Interviewer: What surface does this antibody Fv cover?

Designer: It covers a helical face and the flanking loops of a DUF982 domain-containing protein from Rhizobiaceae. All structures and binding changes here are computed, not measured.

Interviewer: The target sequence is: MHSFWWDKSVQLELGNAGKYRDVKSTREAVECLMLRWPHQDGRALAAAKRVCLQALEGKVKTEKARRAFIKAAEEAHLSIRSQ

The starting Fv, numbered sequentially along each chain, is: VH: QVQLVQSGAEVKKPGASVKVSCKASGYTFTDYVIHWVRQAPGQGLEWMGYILPRVGLTKYHQNFKDRVTMTRDTSISTAYMELSRLRSDDTAVYYCARLLVNDPLGQYRSYWGQGTTVTVSS VL: DIVMSQSPSSLSASVGDRVTITCKSSQSLDLGIFDNGYLAWYQQKPGKSPKLLIYWGSSRNSGVPDRFSGSGSGTDFTLTISSLQPEDFATYYCQQWDDGFTFGQGTKLEIK

Computed backbone of the complex, before any changes:
């Protein structure tokens, strides 16, 4: 399974206060959404999981996965830095 | 009711491979990762890796990366773990599991298979 | 990979005792804007699969008696049993789930 690298990473504050994870690919995004997300009941989270999995299957563009990931992070009130 | 049912005990010689199966029921197989965890006699729990069945995405612990292969067959809701180049210290009980599963009520659960004993001896 | 160091490796105690088991991670497990971290505690009895006791460092799982409590943050975490019962004699594991799902080496709790 290829990682589906993103043109611009998303830096996400997960785990350590003030420490940002550098999410560089759809594979890394799926790992965060599925395994590290603080709450598993949001609509944007559900959409991001679906879109990111579709992107790993080659059914949608990786930028759509990146945007869906950002929306899920915003729903969960996680700090993000784009770029 | 979530169930993970594993294949039966195996006896292997050093250098061989073993493939353990884990058949899932009671939930949507493709929506959740399956972890593999082993426990040698008198030893602690050792996480080996996981697979996401929907797309076959895997992550392996570095200690197993060169010898383990995790696969699945979504048509029969079954995950597999294959360990190659077996040594005597691979003797252990091997578990498949869903770990830290968050439900809509905010509760966490873990679901474990019954374990598969693999004995590696000359 | 994140290494989990658990202590003590074994412990002898009597029914009614207060016991404390510690777990230290090689890097912080704190969850950014939340008070808890990516740390779980499991209980395992011989011949049985592990049972989840505590998640998010301090959240008690459904059906777990309130004598079990988890605390700590960053790299240092503690499981406390406030008054040991006969059914609590087991092996206890911490597990991080920040990067991978690694376990501590375990603490065997035996009756004195």
């Amino acid at each position: 399974m290829h990682s589906f690298w993103w043109d611009k990473s998303v830096q996400l504050e997960l785990g350590n206060a003030g420490k940002y994870r550098d999410v560089k690919s759809t594979r890394e995004a799926v790992e965060c959404l599925m395994l590290r997300w603080p709450h598993q009941d949001g609509r944007a989270l559900a959409a991001a999981k679906r879109v990111c999995l579709q992107a790993l299957e080659g059914k949608v563009k990786t930028e759509k996965a990146r945007r869906a990931f950002i929306k899920a992070a915003e729903e969960a009130h996680l700090s993000i830095r784009s770029q | 009711q979530v169930q993970l049912v594993q294949s039966g005990a195996e006896v292997k010689k050093p250098g061989a491979s073993v493939k353990v199966s884990c058949k899932a029921s009671g939930y949507t197989f493709t929506d959740y990762v399956i972890h593999w965890v082993r426990q040698a006699p008198g030893q602690g729990l050792e996480w080996m890796g996981y697979i996401l069945p929907r797309v076959g995405l895997t992550k392996y612990h570095q200690n197993f990366k060169d010898r383990v292969t995790m696969t699945r067959d979504t048509s029969i809701s079954t995950a597999y773990m294959e360990l190659s180049r077996l040594r005597s210290d691979d003797t252990a009980v091997y578990y498949c599991a869903r770990l830290l599963v968050n439900d809509p009520l905010g509760q966490y659960r873990s679901y474990w298979g019954q374990g598969t004993t693999v004995t590696v001896s000359s | 990979d994140i290494v989990m160091s658990q202590s003590p490796s074994s412990l002898s105690a009597s029914v009614g005792d207060r016991v404390t088991i510690t777990c230290k991670s090689s890097q912080s497990l704190d969850l950014g804007i939340f008070d808890n971290g990516y740390l779980a505690w499991y209980q395992q009895k011989p011949g049985k699969s592990p049972k989840l006791l505590i998640y998010w460092g301090s959240s008690r799982n459904s059906g777990v008696p309130d004598r079990f409590s988890g605390s700590g943050s960053g790299t240092d975490f503690t499981l406390t049993i406030s008054s040991l019962q006969p059914e609590d004699f087991a092996t206890y594991y911490c597990q991080q789930w920040d990067d991978g799902f690694t376990f501590g080496q375990g603490t065997k709790l035996e009756i004195k």

What happens with heavy-chain N102W plus light-chain D98Y?

Designer: N102, in CDR-H3, rests against target Q40. D98, in CDR-L3, forms a salt bridge with target R21, and its backbone hydrogen-bonds to R21 and R36. The pair is expected to enhance affinity and becomes the parent, the design that variants build on. W102 still meets Q40, while Y98 lies against target L14 and R21 and keeps the backbone bond to R21. The rings may bury more surface, though neither earns separate credit.

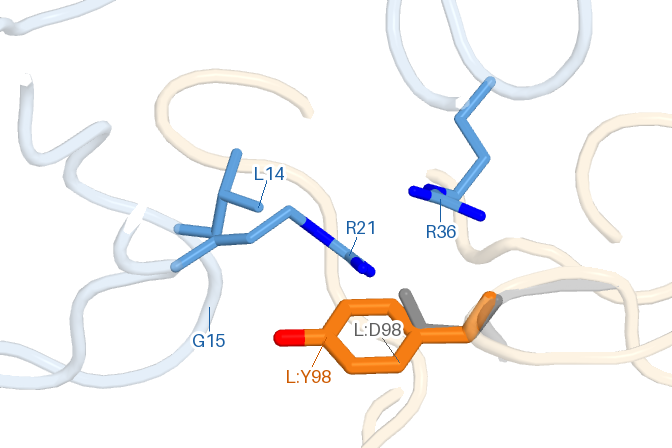
Light-chain D98Y with target L14, G15, R21 and R36, showing the old side chain in gray, the new in orange and the target in blue. These views use one predicted model apiece and draw its polar contacts as dashes; some don't hold up in repeat predictions, and the text doesn't count them.

Interviewer: And light-chain I33N?

Designer: This CDR-L1 isoleucine only grazes target H77. The variant comes out far ahead in the prediction and is the new parent. N33 has no lasting target contact, but light-chain S28 and D30 gain backbone hydrogen bonds to target N16. Replacing a poorly buried hydrophobic group may let the loop settle better.

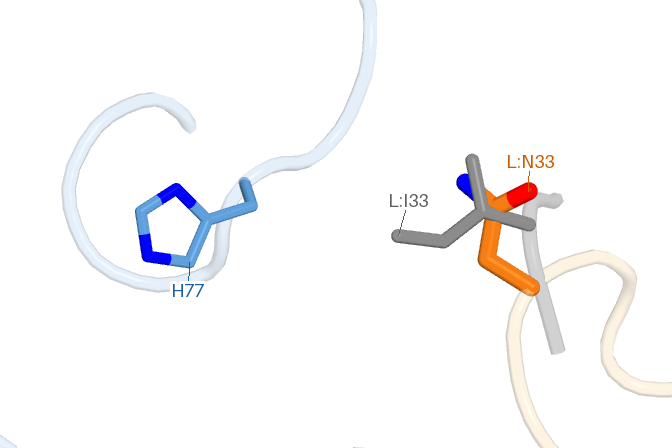
Light-chain I33N beside target H77.

Interviewer: What about light-chain F34K with W56L?

Designer: F34 covers target P38 and H39, and W56, in CDR-L2, also leans on P38. The pair is predicted to be very harmful, so the parent stays. Neither replacement holds the target, and light-chain S28 and Y98 lose bonds to target N16. Aromatic faces suit proline, which may explain the cost.

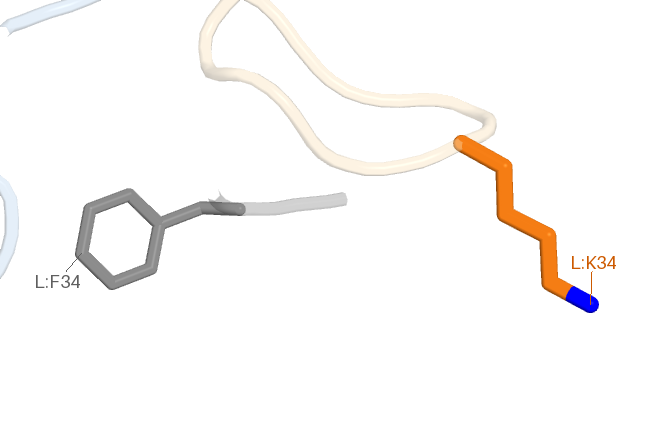
Light-chain F34K, with the old binder laid onto the new pose and no target residue near enough to draw.

Interviewer: How does light-chain G32Q fare?

Designer: The glycine hydrogen-bonds to target G15, backbone to backbone. The mutation is predicted to be harmless, but brings no gain and is not kept. Q32 preserves that bond, touches target E13 and A17, and bonds to the E13 backbone. Desolvating and ordering a flexible side chain may cancel the benefit.

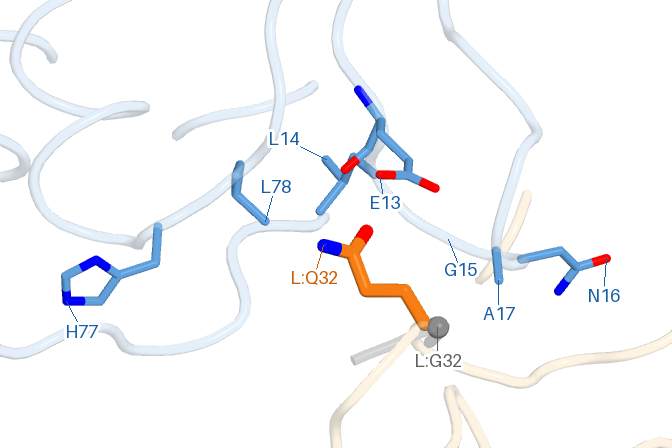
Light-chain G32Q among target residues including E13, G15 and A17.

Interviewer: Suppose heavy-chain L57F joins light-chain W56Y and Y98W?

Designer: L57, in CDR-H2, lies against target R27, and W56 against P38. Y98 now covers target G15 and N16, bonding to the N16 backbone. This variant falls far behind in the prediction and is dropped. F57 adds target L56, and Y56 bonds to the backbone of target W37 and P38. W98, however, shifts toward L14 and R21, and both it and light-chain S28 lose bonds to N16. Those losses may outweigh the additions.

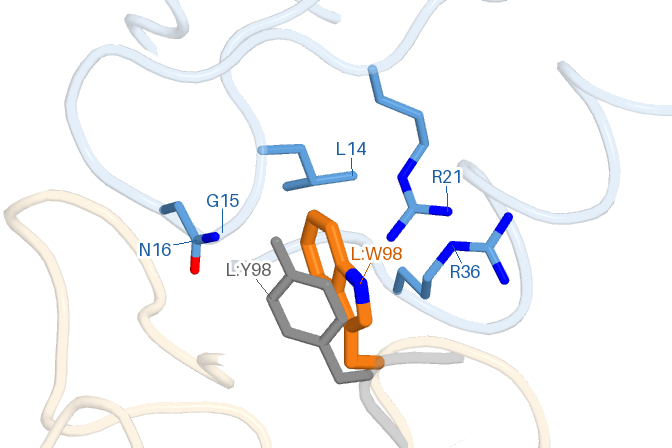
Light-chain Y98W with target L14, G15, N16, R21 and R36.

Interviewer: And light-chain D30Y, F34L and Y98D?

Designer: D30 holds target N16 through its backbone, F34 covers P38 and H39, and Y98 covers G15 and N16. The combination is expected to reduce affinity and is set aside. Y30 still meets N16 and D98 restores the R21 salt bridge, but L34 loses its hold and light-chain L31 leaves P38. The charge pair apparently cannot repay the lost packing.

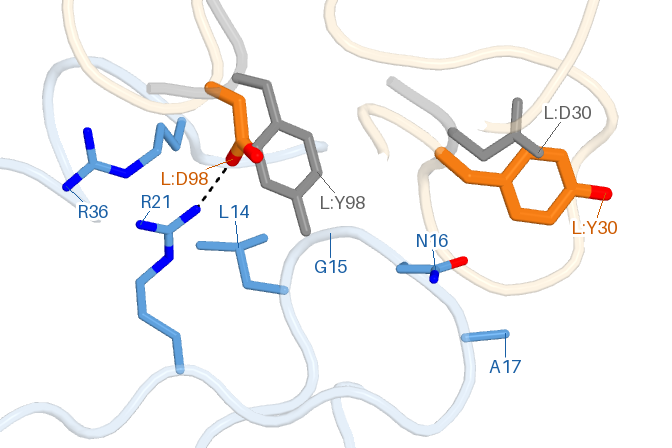
Light-chain Y98D and D30Y near target G15, N16, R21 and R36.

Interviewer: What does heavy-chain W102R do alone?

Designer: The tryptophan rests on target Q40. Arginine is predicted to be strongly harmful, so W102 stays. R102 keeps Q40 and adds a salt bridge to target D41, yet light-chain S28 and Y98 lose contacts with N16. An exposed salt bridge often contributes little, and this one may pull the antibody out of position.

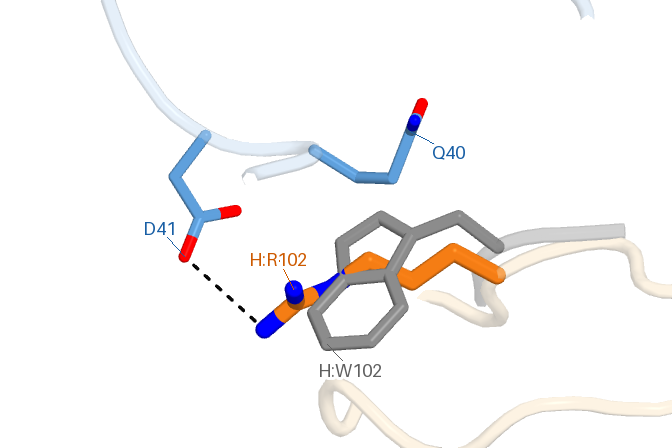
Heavy-chain W102R with target Q40 and D41.

Interviewer: What about heavy-chain Y32L with W102Y?

Designer: Y32, in CDR-H1, brushes target M34, while W102 meets Q40. The prediction puts this variant far behind the parent, which stands. L32 has no stable contact, Y102 retains Q40, and light-chain S28, D30 and Y98 lose bonds to N16. A shifted fit is plausible, but either mutation could be responsible.

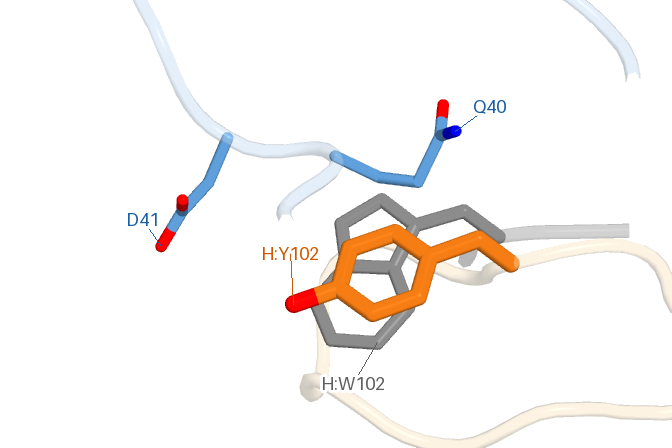
Heavy-chain W102Y beside target Q40 and D41.

Interviewer: And light-chain D30Y with Y98L?

Designer: Both parent residues hydrogen-bond to target N16. Changing them is expected to reduce affinity sharply, and neither mutation is kept. Y30 only skims target G15, and L98 makes just a backbone bond to R36. Light-chain S28 also releases N16, while L31 moves from target P38 to L14. Losing the grip on N16 is the likely cost.

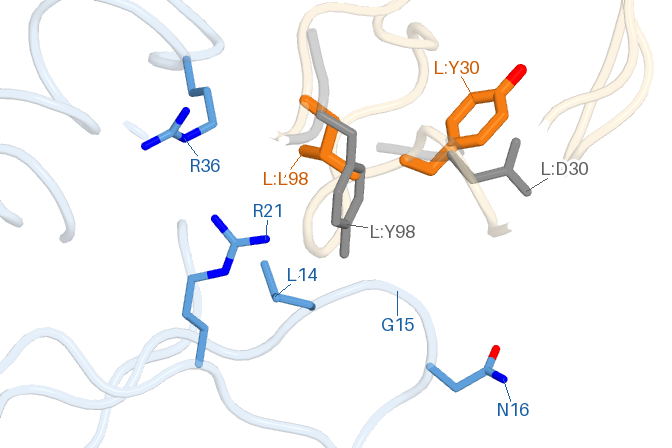
Light-chain Y98L and D30Y with target L14, G15, N16, R21 and R36.

Interviewer: How about heavy-chain L57D plus W102N?

Designer: L57 lies along target R27, and W102 along Q40. The pair is predicted to be very harmful and is discarded. No reliable pose emerges, so the new contacts are unknown. Small polar groups may simply offer too little packing surface.

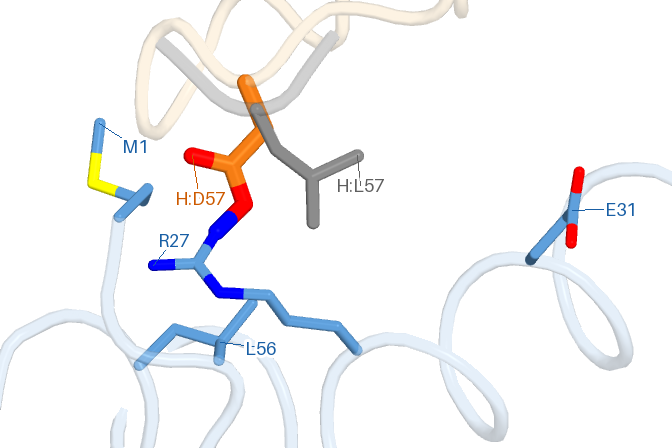
Heavy-chain L57D with target M1, R27, E31 and L56.

Interviewer: What follows from heavy-chain Y108K with light-chain N36K and G37S?

Designer: Y108, in CDR-H3, lightly touches target W37 and Q40, and neither CDR-L1 residue has a persistent contact. The set is predicted to be helpful and becomes the parent. K36 grazes target P38, while K108 and S37 hold nothing. Elsewhere, heavy-chain K59 gains a salt bridge to target E31, heavy-chain W102 reaches H39, and the heavy-chain D103 backbone bonds to Q40. The benefit seems indirect, perhaps through loop shape.

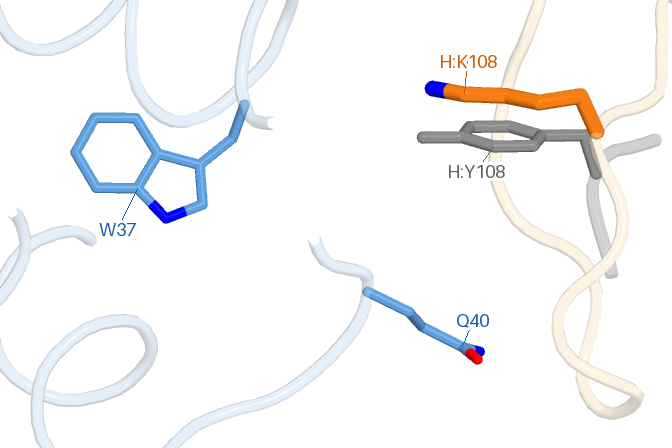
Heavy-chain Y108K near target W37 and Q40.

Interviewer: And heavy-chain G56A with light-chain F101Y?

Designer: G56, in CDR-H2, has no regular target partner, and F101, in CDR-L3, sits on target L35. The variant comes out level in the prediction, leaving the parent in place. A56 stays out of contact, and Y101 only brushes L35 and R36. That looser packing appears tolerable.

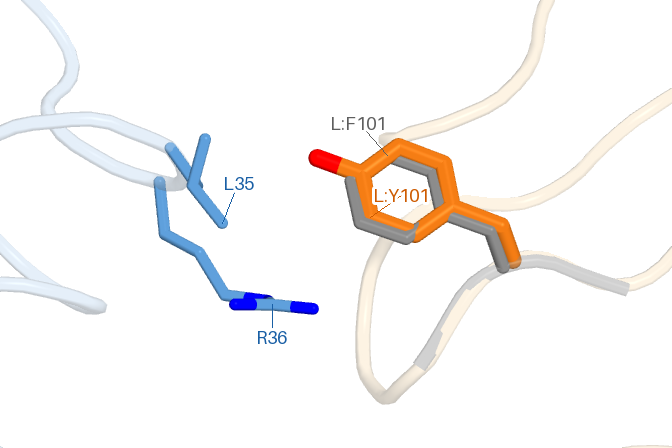
Light-chain F101Y beside target L35 and R36.

Interviewer: What about heavy-chain T58D, K59W and W102Y?

Designer: The T58 backbone bonds to target R27, K59 pairs with E31 but lies near the positive R36, and W102 covers H39 and Q40. Predicted affinity hardly changes, so the parent remains. D58 keeps the backbone bond, W59 leans on R27, and Y102 keeps both packing partners while bonding to the P38 backbone. New packing and relieved repulsion may offset the lost salt bridge. Tyrosine at 102 thus seems acceptable in this setting.

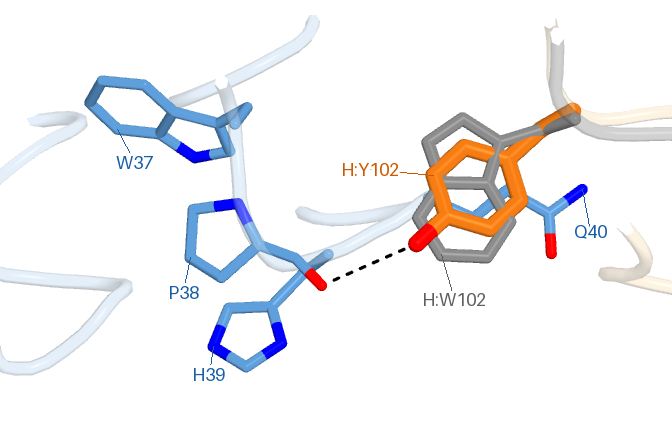
Heavy-chain W102Y with target W37, P38, H39 and Q40.

Interviewer: And light-chain D30S alone?

Designer: D30 bonds to target N16 through its backbone. Serine is predicted to be harmless, though it is not adopted. The same bonds persist, suggesting that backbone placement matters more here than charge.

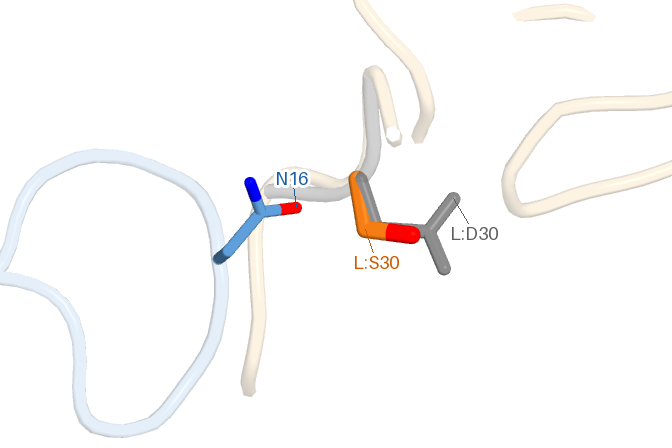
Light-chain D30S beside target N16.

Interviewer: How does heavy-chain G106N fare with light-chain F34Y and Y38F?

Designer: G106 skims target Q40, F34 nestles against P38, H39 and L78, and Y38 lies on R36 and bonds to its backbone. The variant comes out behind in the prediction and is dropped. N106 bonds to Q40, and Y34 trades L78 for a bond to the target A76 backbone. F38 keeps its packing but lacks the bonding hydroxyl. The new bonds may not repay these losses, though no mutation is isolated.

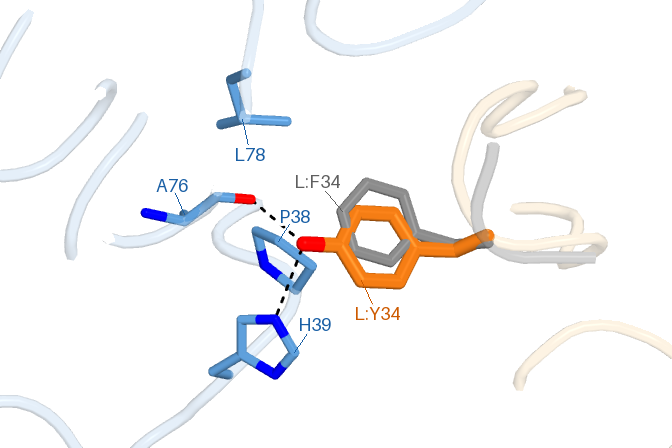
Light-chain F34Y with target P38, H39, A76 and L78.

Interviewer: What of heavy-chain V55E with light-chain K36F and W56F?

Designer: V55 sits against target L56 and E57, K36 grazes P38, and W56 rests on it. Together they are expected to reduce affinity greatly, so the parent stands. The pose is too uncertain to assign contacts. Glutamate beside target E57 could be repelled, but the other mutations may contribute.

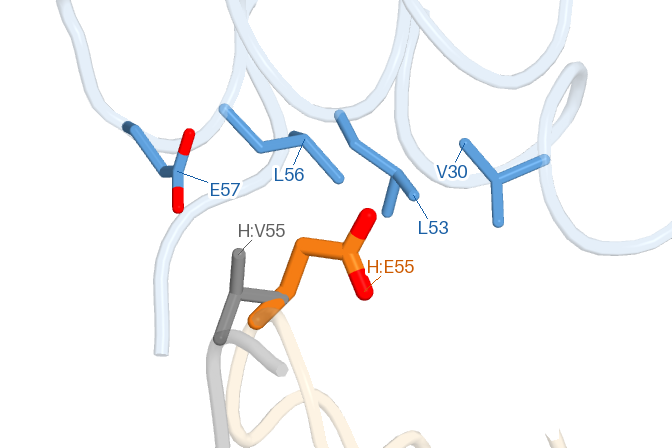
Heavy-chain V55E laid onto the earlier design's pose, with target V30, L53, L56 and E57.

Interviewer: And heavy-chain K108Y?

Designer: K108 has no lasting target contact. Restoring tyrosine is predicted to be neutral, and lysine stays. Y108 again brushes target W37 and Q40, while heavy-chain W102 loses H39 and D103 loses its Q40 bond. Those contacts seem dispensable, so the earlier gain probably owes more to light-chain N36K, G37S or both.

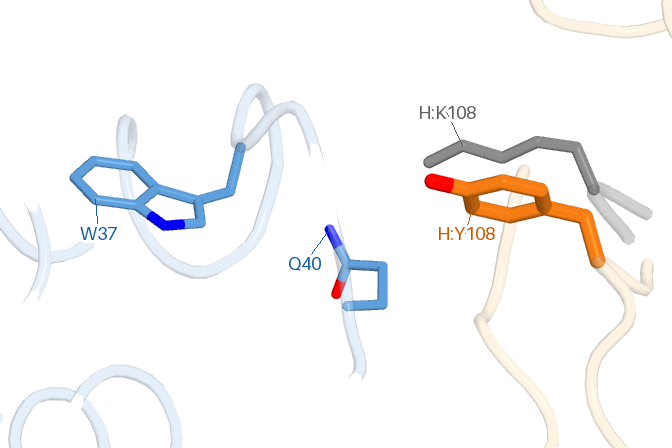
Heavy-chain K108Y near target W37 and Q40.

Interviewer: Which design ranks best overall?

Designer: It carries heavy-chain N102W and Y108K with light-chain I33N, N36K, G37S and D98Y. It comes out far ahead of the start in the prediction, with a confidently modelled interface. Its sequence is: VH: QVQLVQSGAEVKKPGASVKVSCKASGYTFTDYVIHWVRQAPGQGLEWMGYILPRVGLTKYHQNFKDRVTMTRDTSISTAYMELSRLRSDDTAVYYCARLLVWDPLGQKRSYWGQGTTVTVSS VL: DIVMSQSPSSLSASVGDRVTITCKSSQSLDLGNFDKSYLAWYQQKPGKSPKLLIYWGSSRNSGVPDRFSGSGSGTDFTLTISSLQPEDFATYYCQQWYDGFTFGQGTKLEIK

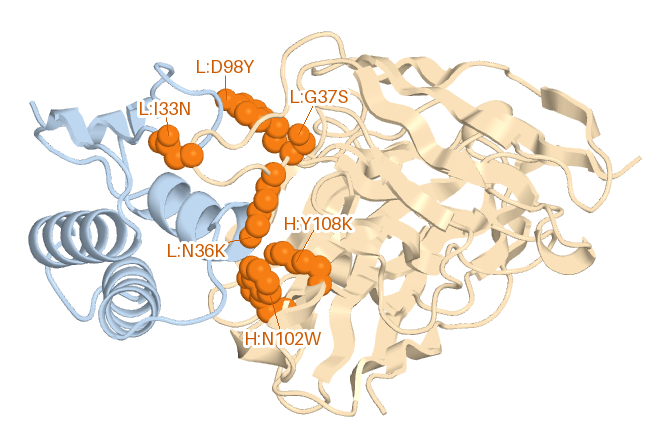
The final complex, with the target pale blue, the binder pale orange and side chains differing from the start as orange spheres.

Interviewer: So what does this target want from a binder?

Designer: The predictions favor a light chain that holds target G15 and N16 through the CDR-L1 backbone and a tyrosine at 98. Light-chain position 30 accepts aspartate or serine, and 33 does much better with asparagine than isoleucine. Around target R36 to Q40, they favor aromatic rings: light-chain F34, Y38 and W56, and tryptophan at heavy-chain 102, or tyrosine in some settings. On the helices, the best design keeps hydrophobic heavy-chain V33, L52, V55 and L57, with Y50 bonding to target E31.

They disfavor arginine at heavy-chain 102 and, on evidence from combined mutations only, acids at heavy-chain 55 and 57 or removing the rings around target P38. Added hydrogen bonds and salt bridges offer little predicted benefit when the hold on target N16 loosens.